# Tuning a nanobody against a Leeuwenhoekiella HPt protein

The target is a protein from Leeuwenhoekiella that contains a histidine phosphotransfer (HPt) domain, and the sequence here may cover just one domain.

Target: MNSPNLNYVDDLAGDDEKFRSQFIAILKKELPLEIELYRRYMEQEHWKSAAESVHKMKHKLGIAGMDEAYEIAILYEEELKTGAKTSQIAFERELNRLSDFVNDL

The binder is a 118-residue nanobody, numbered sequentially along its chain, as is the target.

Starting design: QVQLVESGGGLVQPGGSLRLSCVASGFKTKDDFMNWFRQAPGKEREFVAGVDGKLFFWYYADSVKGRFTVSRDDAKNTVYLQMNSLKPEDTGVYYCKRGKRSRKPALWGQGTQVTVSS

This is the structural model for those sequences.
């Protein structure tokens, strides 16, 4: 699995350090809230709402260059729409890797 | 020859709405980073909102989240900024920007003035 990285952010920002910092701040603010909502919806067995949270977090996996984790999230989002959760352990492992990476930025 | 042309700015009262357009010529926007920036008099240019056409991902500065929406029409090669619940602090020149990607350089539009005043 690809290690998390900022290649996407560097492409997006180029030499504009102020914008780069603002974009990273957006990631650092949004991801913890999305994780909190995801965990709450899973505990409540609100599968469709959990799938919406996975949808948002999937984009952040892509931003972090975690391409294989992105594919896992695509599958998991679709599973949750029908109440299945076969990919849950794999997804949550990758989510922890993303969370640790973003927290250390 | 490539360019971005913004339009739709104007004078509006607080609480009002405006929709800005950014029309691209000489390249297609669908796979690019398309961003809105703004600059108030005497201040540095700041990021407002944007979209990555490749990931279908939208992102917003905190000051505009929930009030502004970026959208696009690929058939018209146009990116929009819908601005609702406008505040005097939103006053400035709004620029459309194609972000740098690989060897494609950044490209700026000429800007369009938005004034939010009583």
């Amino acid at each position: 699995m690809n290690s998390p990285n900022l290649n996407y952010v560097d492409d997006l920002a180029g030499d504009d350090e102020k914008f780069r910092s603002q974009f990273i701040a957006i990631l650092k603010k949004e991801l913890p809230l999305e994780i909190e909502l995801y965990r709450r919806y899973m505990e409540q067995e609100h599968w469709k709402s959990a799938a919406e949270s996975v949808h948002k977090m999937k984009h952040k996996l892509g931003i972090a260059g975690m391409d294989e984790a992105y594919e896992i999230a695509i599958l998991y989002e679709e599973e949750l729409k029908t109440g299945a959760k076969t990919s849950q352990i794999a997804f949550e492992r990758e989510l922890n890797r993303l969370s640790d990476f973003v927290n250390d930025l | 020859q490539v360019q971005l042309v913004e339009s739709g700015g104007g004078l509006v009262q607080p609480g009002g709405s405006l929709r800005l357009s950014c029309v691209a010529s000489g390249f297609k926007t669908k796979d690019d980073f398309m961003n809105w920036f703004r600059q108030a008099p005497g201040k540095e240019r700041e990021f407002v909102a944007g979209v990555d056409g490749k990931l279908f991902f939208w992102y917003y500065a905190d000051s505009v989240k929930g009030r502004f929406t970026v959208s696009r029409d690929d058939a018209k090669n146009t990116v929009y900024l819908q601005m609702n619940s406008l505040k005097p602090e939103d006053t400035g020149v709004y620029y459309c920007k194609r972000g740098k990607r690989s060897r494609k350089p950044a490209l700026w539009g000429q800007g369009t003035q938005v004034t939010v005043s009583s």

The target's site is mostly helical. It mixes hydrophobic and aromatic residues, including Y8, L12, F19, F23 and I63, with polar ones such as D10, D11, K29, E30 and H59.

Every structure and outcome here comes from computation, with nothing measured. Each candidate carries substitutions in the binder and is compared with the incumbent, the best design so far. The first incumbent is the starting design, which has no reliably predicted position on the target.

## 1. F33K/K100H

Hypothetically, would F33K/K100H make this nanobody a worse binder or a better one?

Prediction: Worse. CDR1 trades an aromatic ring for a positive charge, while CDR3 swaps lysine for histidine. Neither design docks convincingly, so contacts cannot explain the drop.

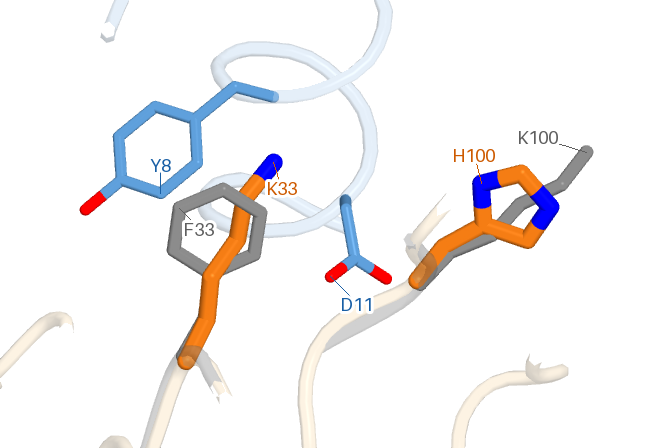
F33K/K100H near target Y8 and D11, with the two binders overlaid, old side chains gray, new ones orange and target residues blue. Here and below, any dashes link polar atoms that lie close in one sampled model; a bond that most other predictions lack is treated as absent in the text.

## 2. F33K/F57Y

If F33K/F57Y were the only difference from the incumbent, would binding stay the same?

Prediction: No, it would decrease. The same CDR1 lysine now comes with an added hydroxyl in CDR2. The pose remains uncertain, and neither substitution can be blamed individually.

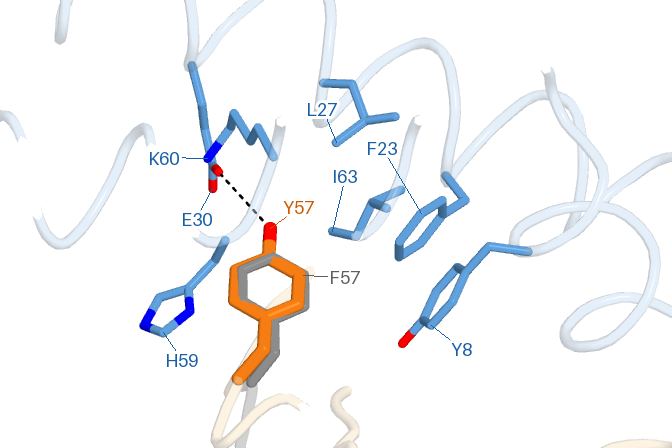
F57Y among target residues including F23, E30, H59 and I63.

## 3. F57N

How would you characterise the impact of F57N on the bound state?

Prediction: It is destabilised. A small amide replaces a large ring in CDR2. Losing hydrophobic surface may be the cost, though there is no dependable pose to check.

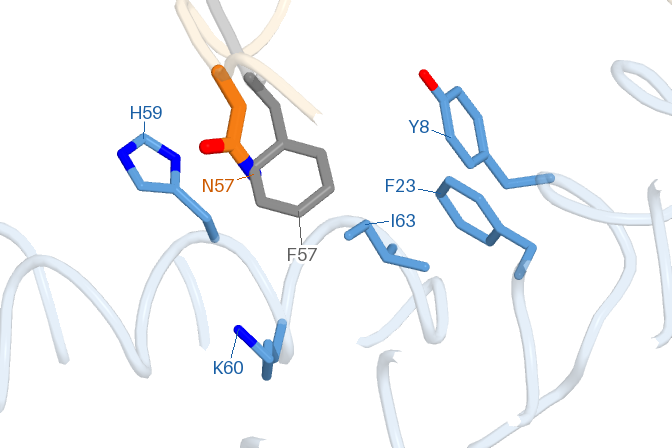
F57N near target Y8, F23, H59, K60 and I63.

## 4. F33V/F56H

Would F33V/F56H weaken binding or strengthen it?

Prediction: Weaken it. Valine shrinks a CDR1 side chain and histidine makes a CDR2 ring more polar. The model still cannot place the binder with confidence.

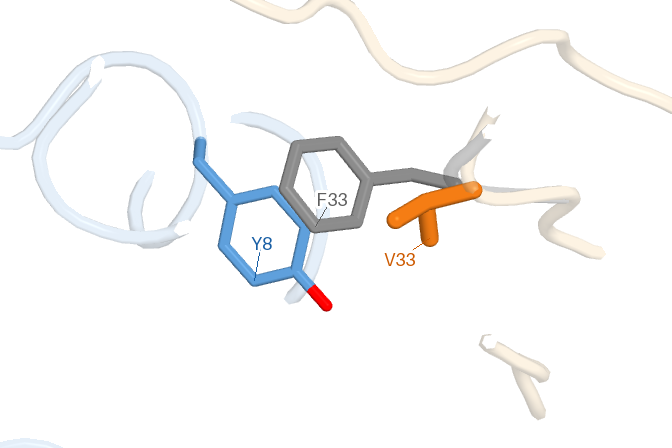
F33V near target Y8, with the two binders overlaid.

## 5. N35Y/Y59W

With N35Y/Y59W as the only change, would binding hold steady?

Prediction: No, it would fall. Both substitutions add aromatic bulk, in CDR1 and CDR2 respectively, without producing a well-defined complex.

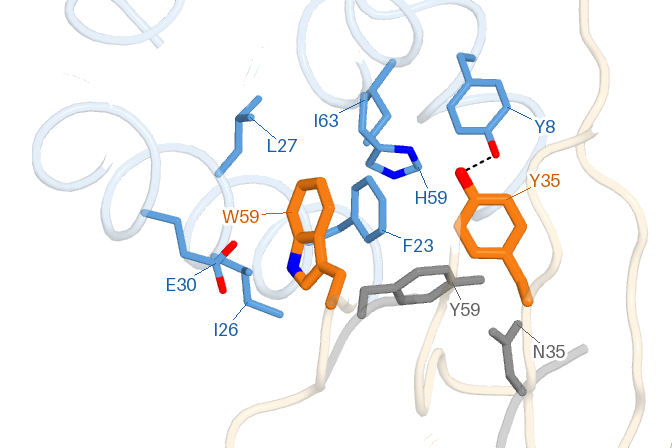
N35Y/Y59W with target residues including Y8, F23, I26 and I63.

## 6. N35Y/D52H

What does N35Y/D52H do to the bound state?

Prediction: It destabilises it. This time the CDR1 tyrosine accompanies the loss of a negative charge in CDR2. Docking stays unresolved, leaving the cause open, and the starting design remains the incumbent.

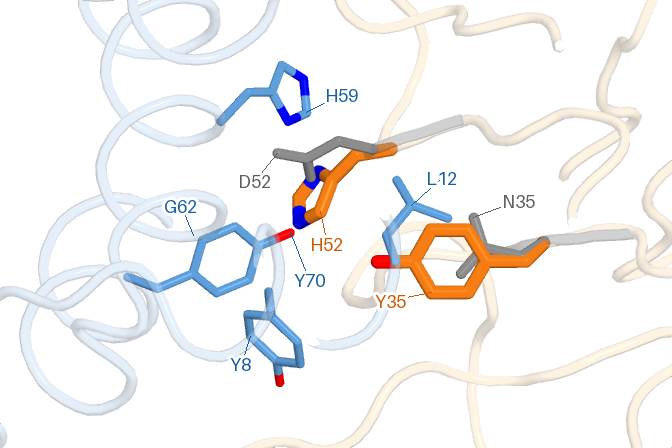
N35Y/D52H near target Y8, L12, H59, G62 and Y70, with the two binders overlaid.

## 7. F57Y/G99R

Would F57Y/G99R make for a worse binder or a better one?

Prediction: Far better. A confident pose appears. In CDR2, Y57 lies against target F23, H59 and I63 and hydrogen-bonds to E30, which suits a hydrophobic ring with a polar tip. In CDR3, R99 hydrogen-bonds to the backbone of target D11, a reach glycine lacks.

The two arrive together, so the credit cannot be divided. Both carry forward in the new incumbent.

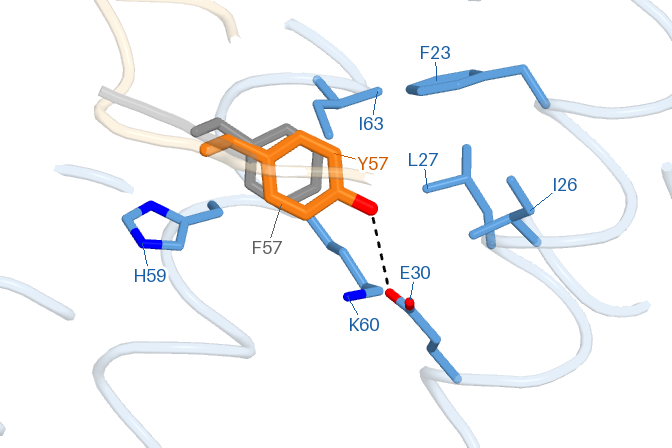
F57Y among target residues including F23, E30, H59 and I63.

## 8. N35M

If N35M alone were added to the incumbent, would binding be unchanged?

Prediction: No, it would decrease. In CDR1, N35 only grazes target L12 and F19, whereas methionine packs against both. However, the backbone hydrogen bond from binder F56 to target H59 disappears. The larger side chain may nudge the binder out of its best fit.

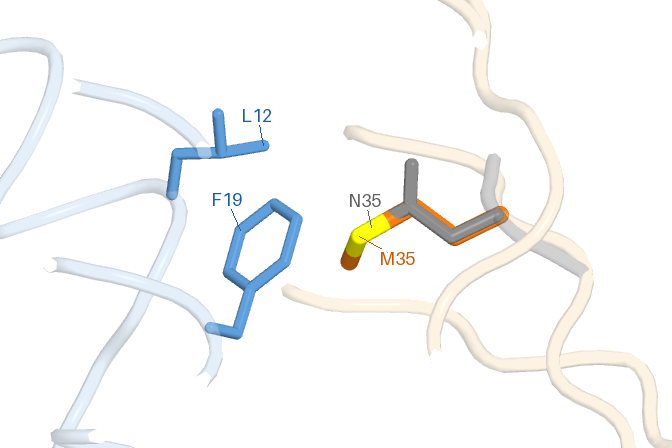
N35M beside target L12 and F19.

## 9. F33S/Y57F

How does F33S/Y57F affect the bound state?

Prediction: It is strongly destabilised, and the pose becomes unreliable. Serine removes the ring that rests on target Y8, D11 and L12. Phenylalanine removes the hydroxyl presumably responsible for the bond to target E30. Either loss could matter.

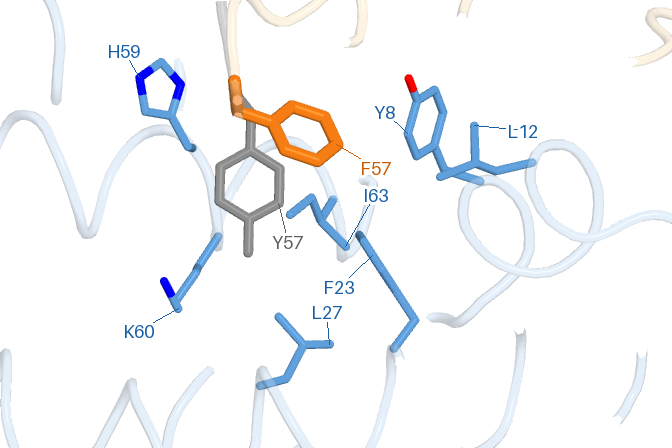
Y57F among target residues including F23, H59 and I63.

## 10. Y59D/R103K

Hypothetically, would Y59D/R103K hurt binding or help it?

Prediction: Hurt it badly. Binder Y59 packs against target L12 and F23, while R103 in CDR3 brushes D10 and G14. Neither replacement keeps a stable contact, and aspartate is a poor chemical match for that greasy patch.

The pose also shifts. Binder F33 leaves target Y8 and D11 for F19, and binder F37 loses F19. New contacts from binder K54 to target Y8 and binder L55 to target L12 evidently do not compensate.

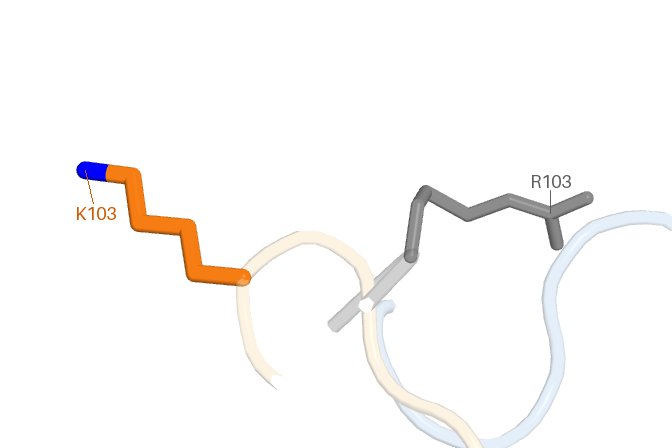
R103K with the two binders overlaid and no target residue close enough to draw.

## 11. T29S/R101H

If only T29S/R101H separated a candidate from the incumbent, would binding stay the same?

Prediction: No, it would increase. Binder position 29, in CDR1, has no lasting target contact with either side chain. In CDR3, R101 skims target Y8 and D11, whereas H101 packs against Y8. A compact ring meeting the tyrosine is a plausible explanation, though the pair does not isolate it. Both substitutions join the incumbent.

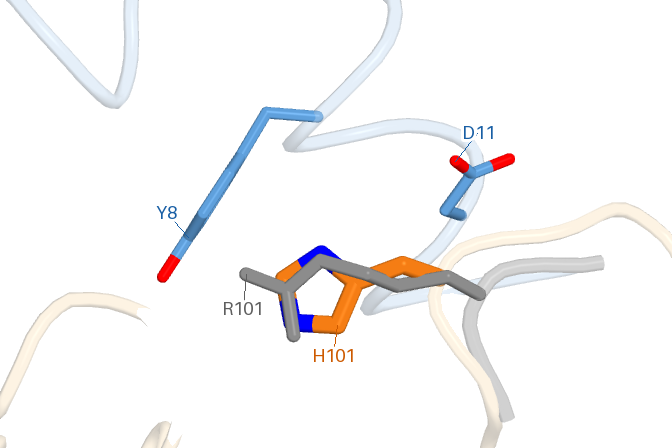
R101H beside target Y8 and D11.

## 12. H101R/P105D

How would you describe the effect of H101R/P105D on the bound state?

Prediction: It is greatly destabilised. Restoring arginine reduces the packing on target Y8 to glancing contact with Y8 and D11, although binder R99 gains a hydrogen bond to the target's L12 backbone. Binder position 105 makes no steady contact either way, but replacing proline could loosen CDR3 and contribute to the loss.

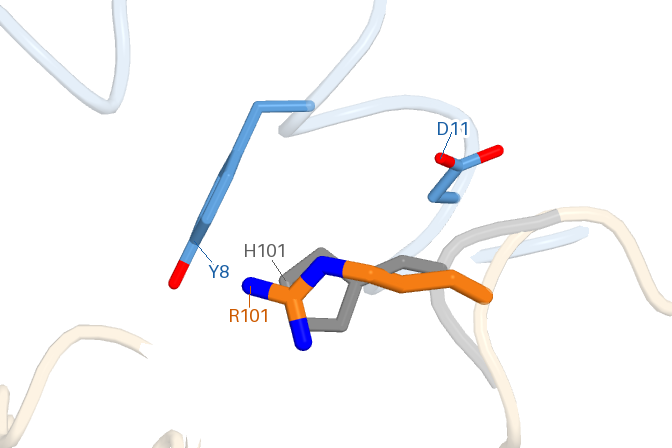
H101R beside target Y8 and D11.

## 13. L55F

Would L55F leave the nanobody worse at binding or better?

Prediction: Far worse. In CDR2, L55 nestles among target Y8, G62, I63 and Y70. With phenylalanine, no trustworthy pose remains. Both side chains are hydrophobic, so the likely problem is fitting a larger, rigid ring into that space.

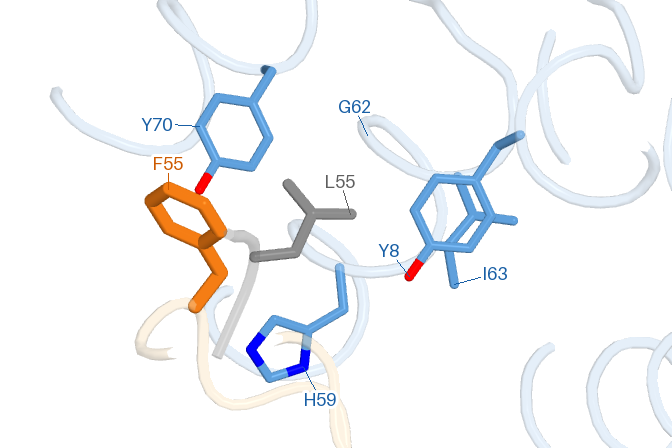
L55F near target Y8, H59, G62, I63 and Y70, with the two designs overlaid.

## 14. F56L

Were F56L the sole difference from the incumbent, would binding remain the same?

Prediction: No, it would improve. This CDR2 residue hydrogen-bonds to target H59 through its backbone both before and after, so the contacts do not account for the gain. Leucine may simply suit the loop better. F56L carries forward.

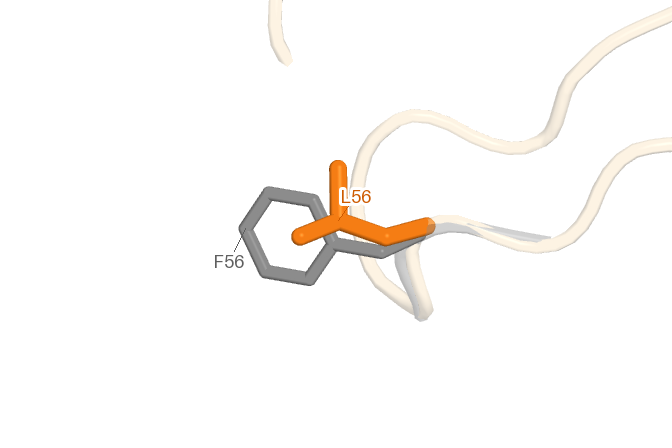
F56L, with no target residue close enough to draw.

## 15. F33M/L56A

What impact does F33M/L56A have on the bound state?

Prediction: It is heavily destabilised. Methionine keeps the packing on target Y8, D11 and L12, but A56 loses the backbone hydrogen bond and hardly reaches target H59. Binder L55 also loses target Y70, and binder S102 loses its backbone bond to target D11. The interface appears to loosen in two loops, and either substitution could be responsible.

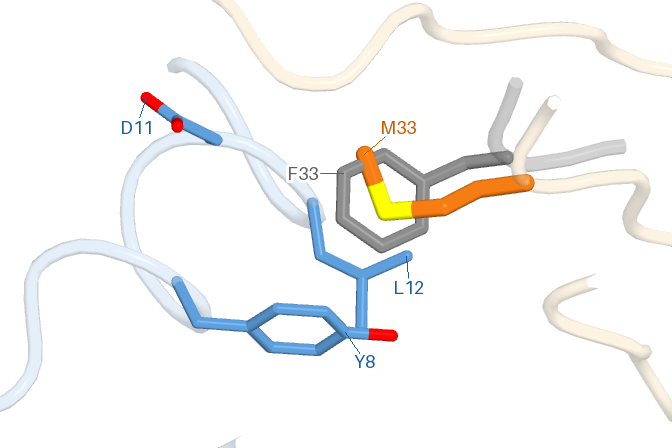
F33M beside target Y8, D11 and L12.

## 16. F33A/D52P

Hypothetically, would F33A/D52P worsen binding or improve it?

Prediction: Worsen it greatly. Binder F33 covers target Y8, D11 and L12, and binder D52 both packs against and hydrogen-bonds to Y8. Alanine removes the ring, while proline removes the carboxylate and constrains CDR2. Stripping two partners from Y8 may explain why the model no longer settles on a pose.

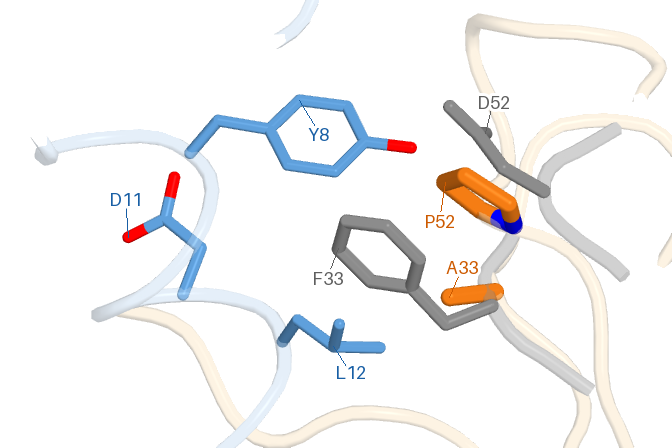
F33A/D52P near target Y8, D11 and L12, with the two designs overlaid.

## 17. R99S

With R99S as the only change, would binding hold steady?

Prediction: No, it would fall sharply. Binder R99 hydrogen-bonds to the backbone of target D11 and packs against L12. Serine is probably too short for either job, and confidence in the pose is lost. This single substitution supports R99 as an anchor.

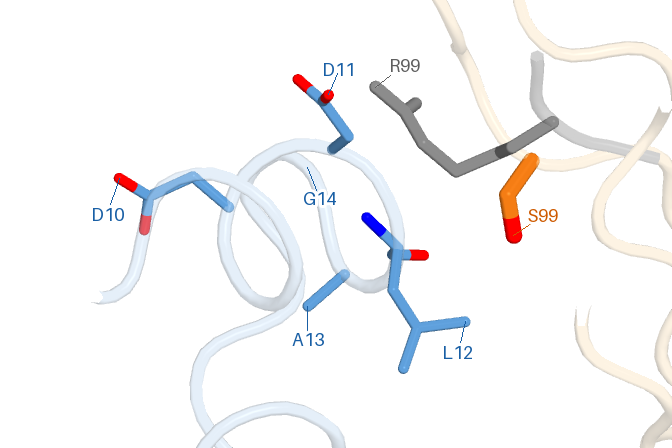
R99S near target D10 through G14, with the two designs overlaid.

## What this target wants

The best design is candidate 14, which carries T29S/F56L/F57Y/G99R/R101H. It has a confidently modelled interface and is predicted to bind far better than the starting design.

Final design: QVQLVESGGGLVQPGGSLRLSCVASGFKSKDDFMNWFRQAPGKEREFVAGVDGKLLYWYYADSVKGRFTVSRDDAKNTVYLQMNSLKPEDTGVYYCKRRKHSRKPALWGQGTQVTVSS

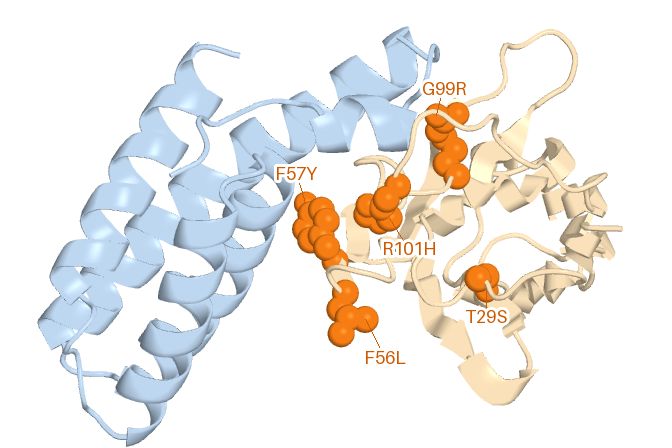
The final complex, with the target pale blue, the binder pale orange and side chains that differ from the start as orange spheres.

Around target Y8, D11 and L12, the predictions favor a long hydrogen-bond donor, arginine, at binder position 99. Binder F33 and H101 supply rings against Y8, and D52 gives it a polar partner. Binder S102 bonds to target D11 through its backbone, while R103 forms salt bridges with D10 and D11.

In CDR2, they favor leucine at 55 and 56 and tyrosine at 57 and 59. Y57 combines hydrophobic packing with a bond to target E30, and Y59 covers target L12 and F23. The binder's framework helps too: F37 and F47 pack on target F19, while D62 and K65 pair with target K29 and E30 respectively.

The clearest things to avoid in the binder are a short side chain at 99, phenylalanine at 55, methionine at 35 and asparagine at 57. Every candidate that replaces F33, D52 or Y59 is also predicted to bind worse, though always alongside another substitution.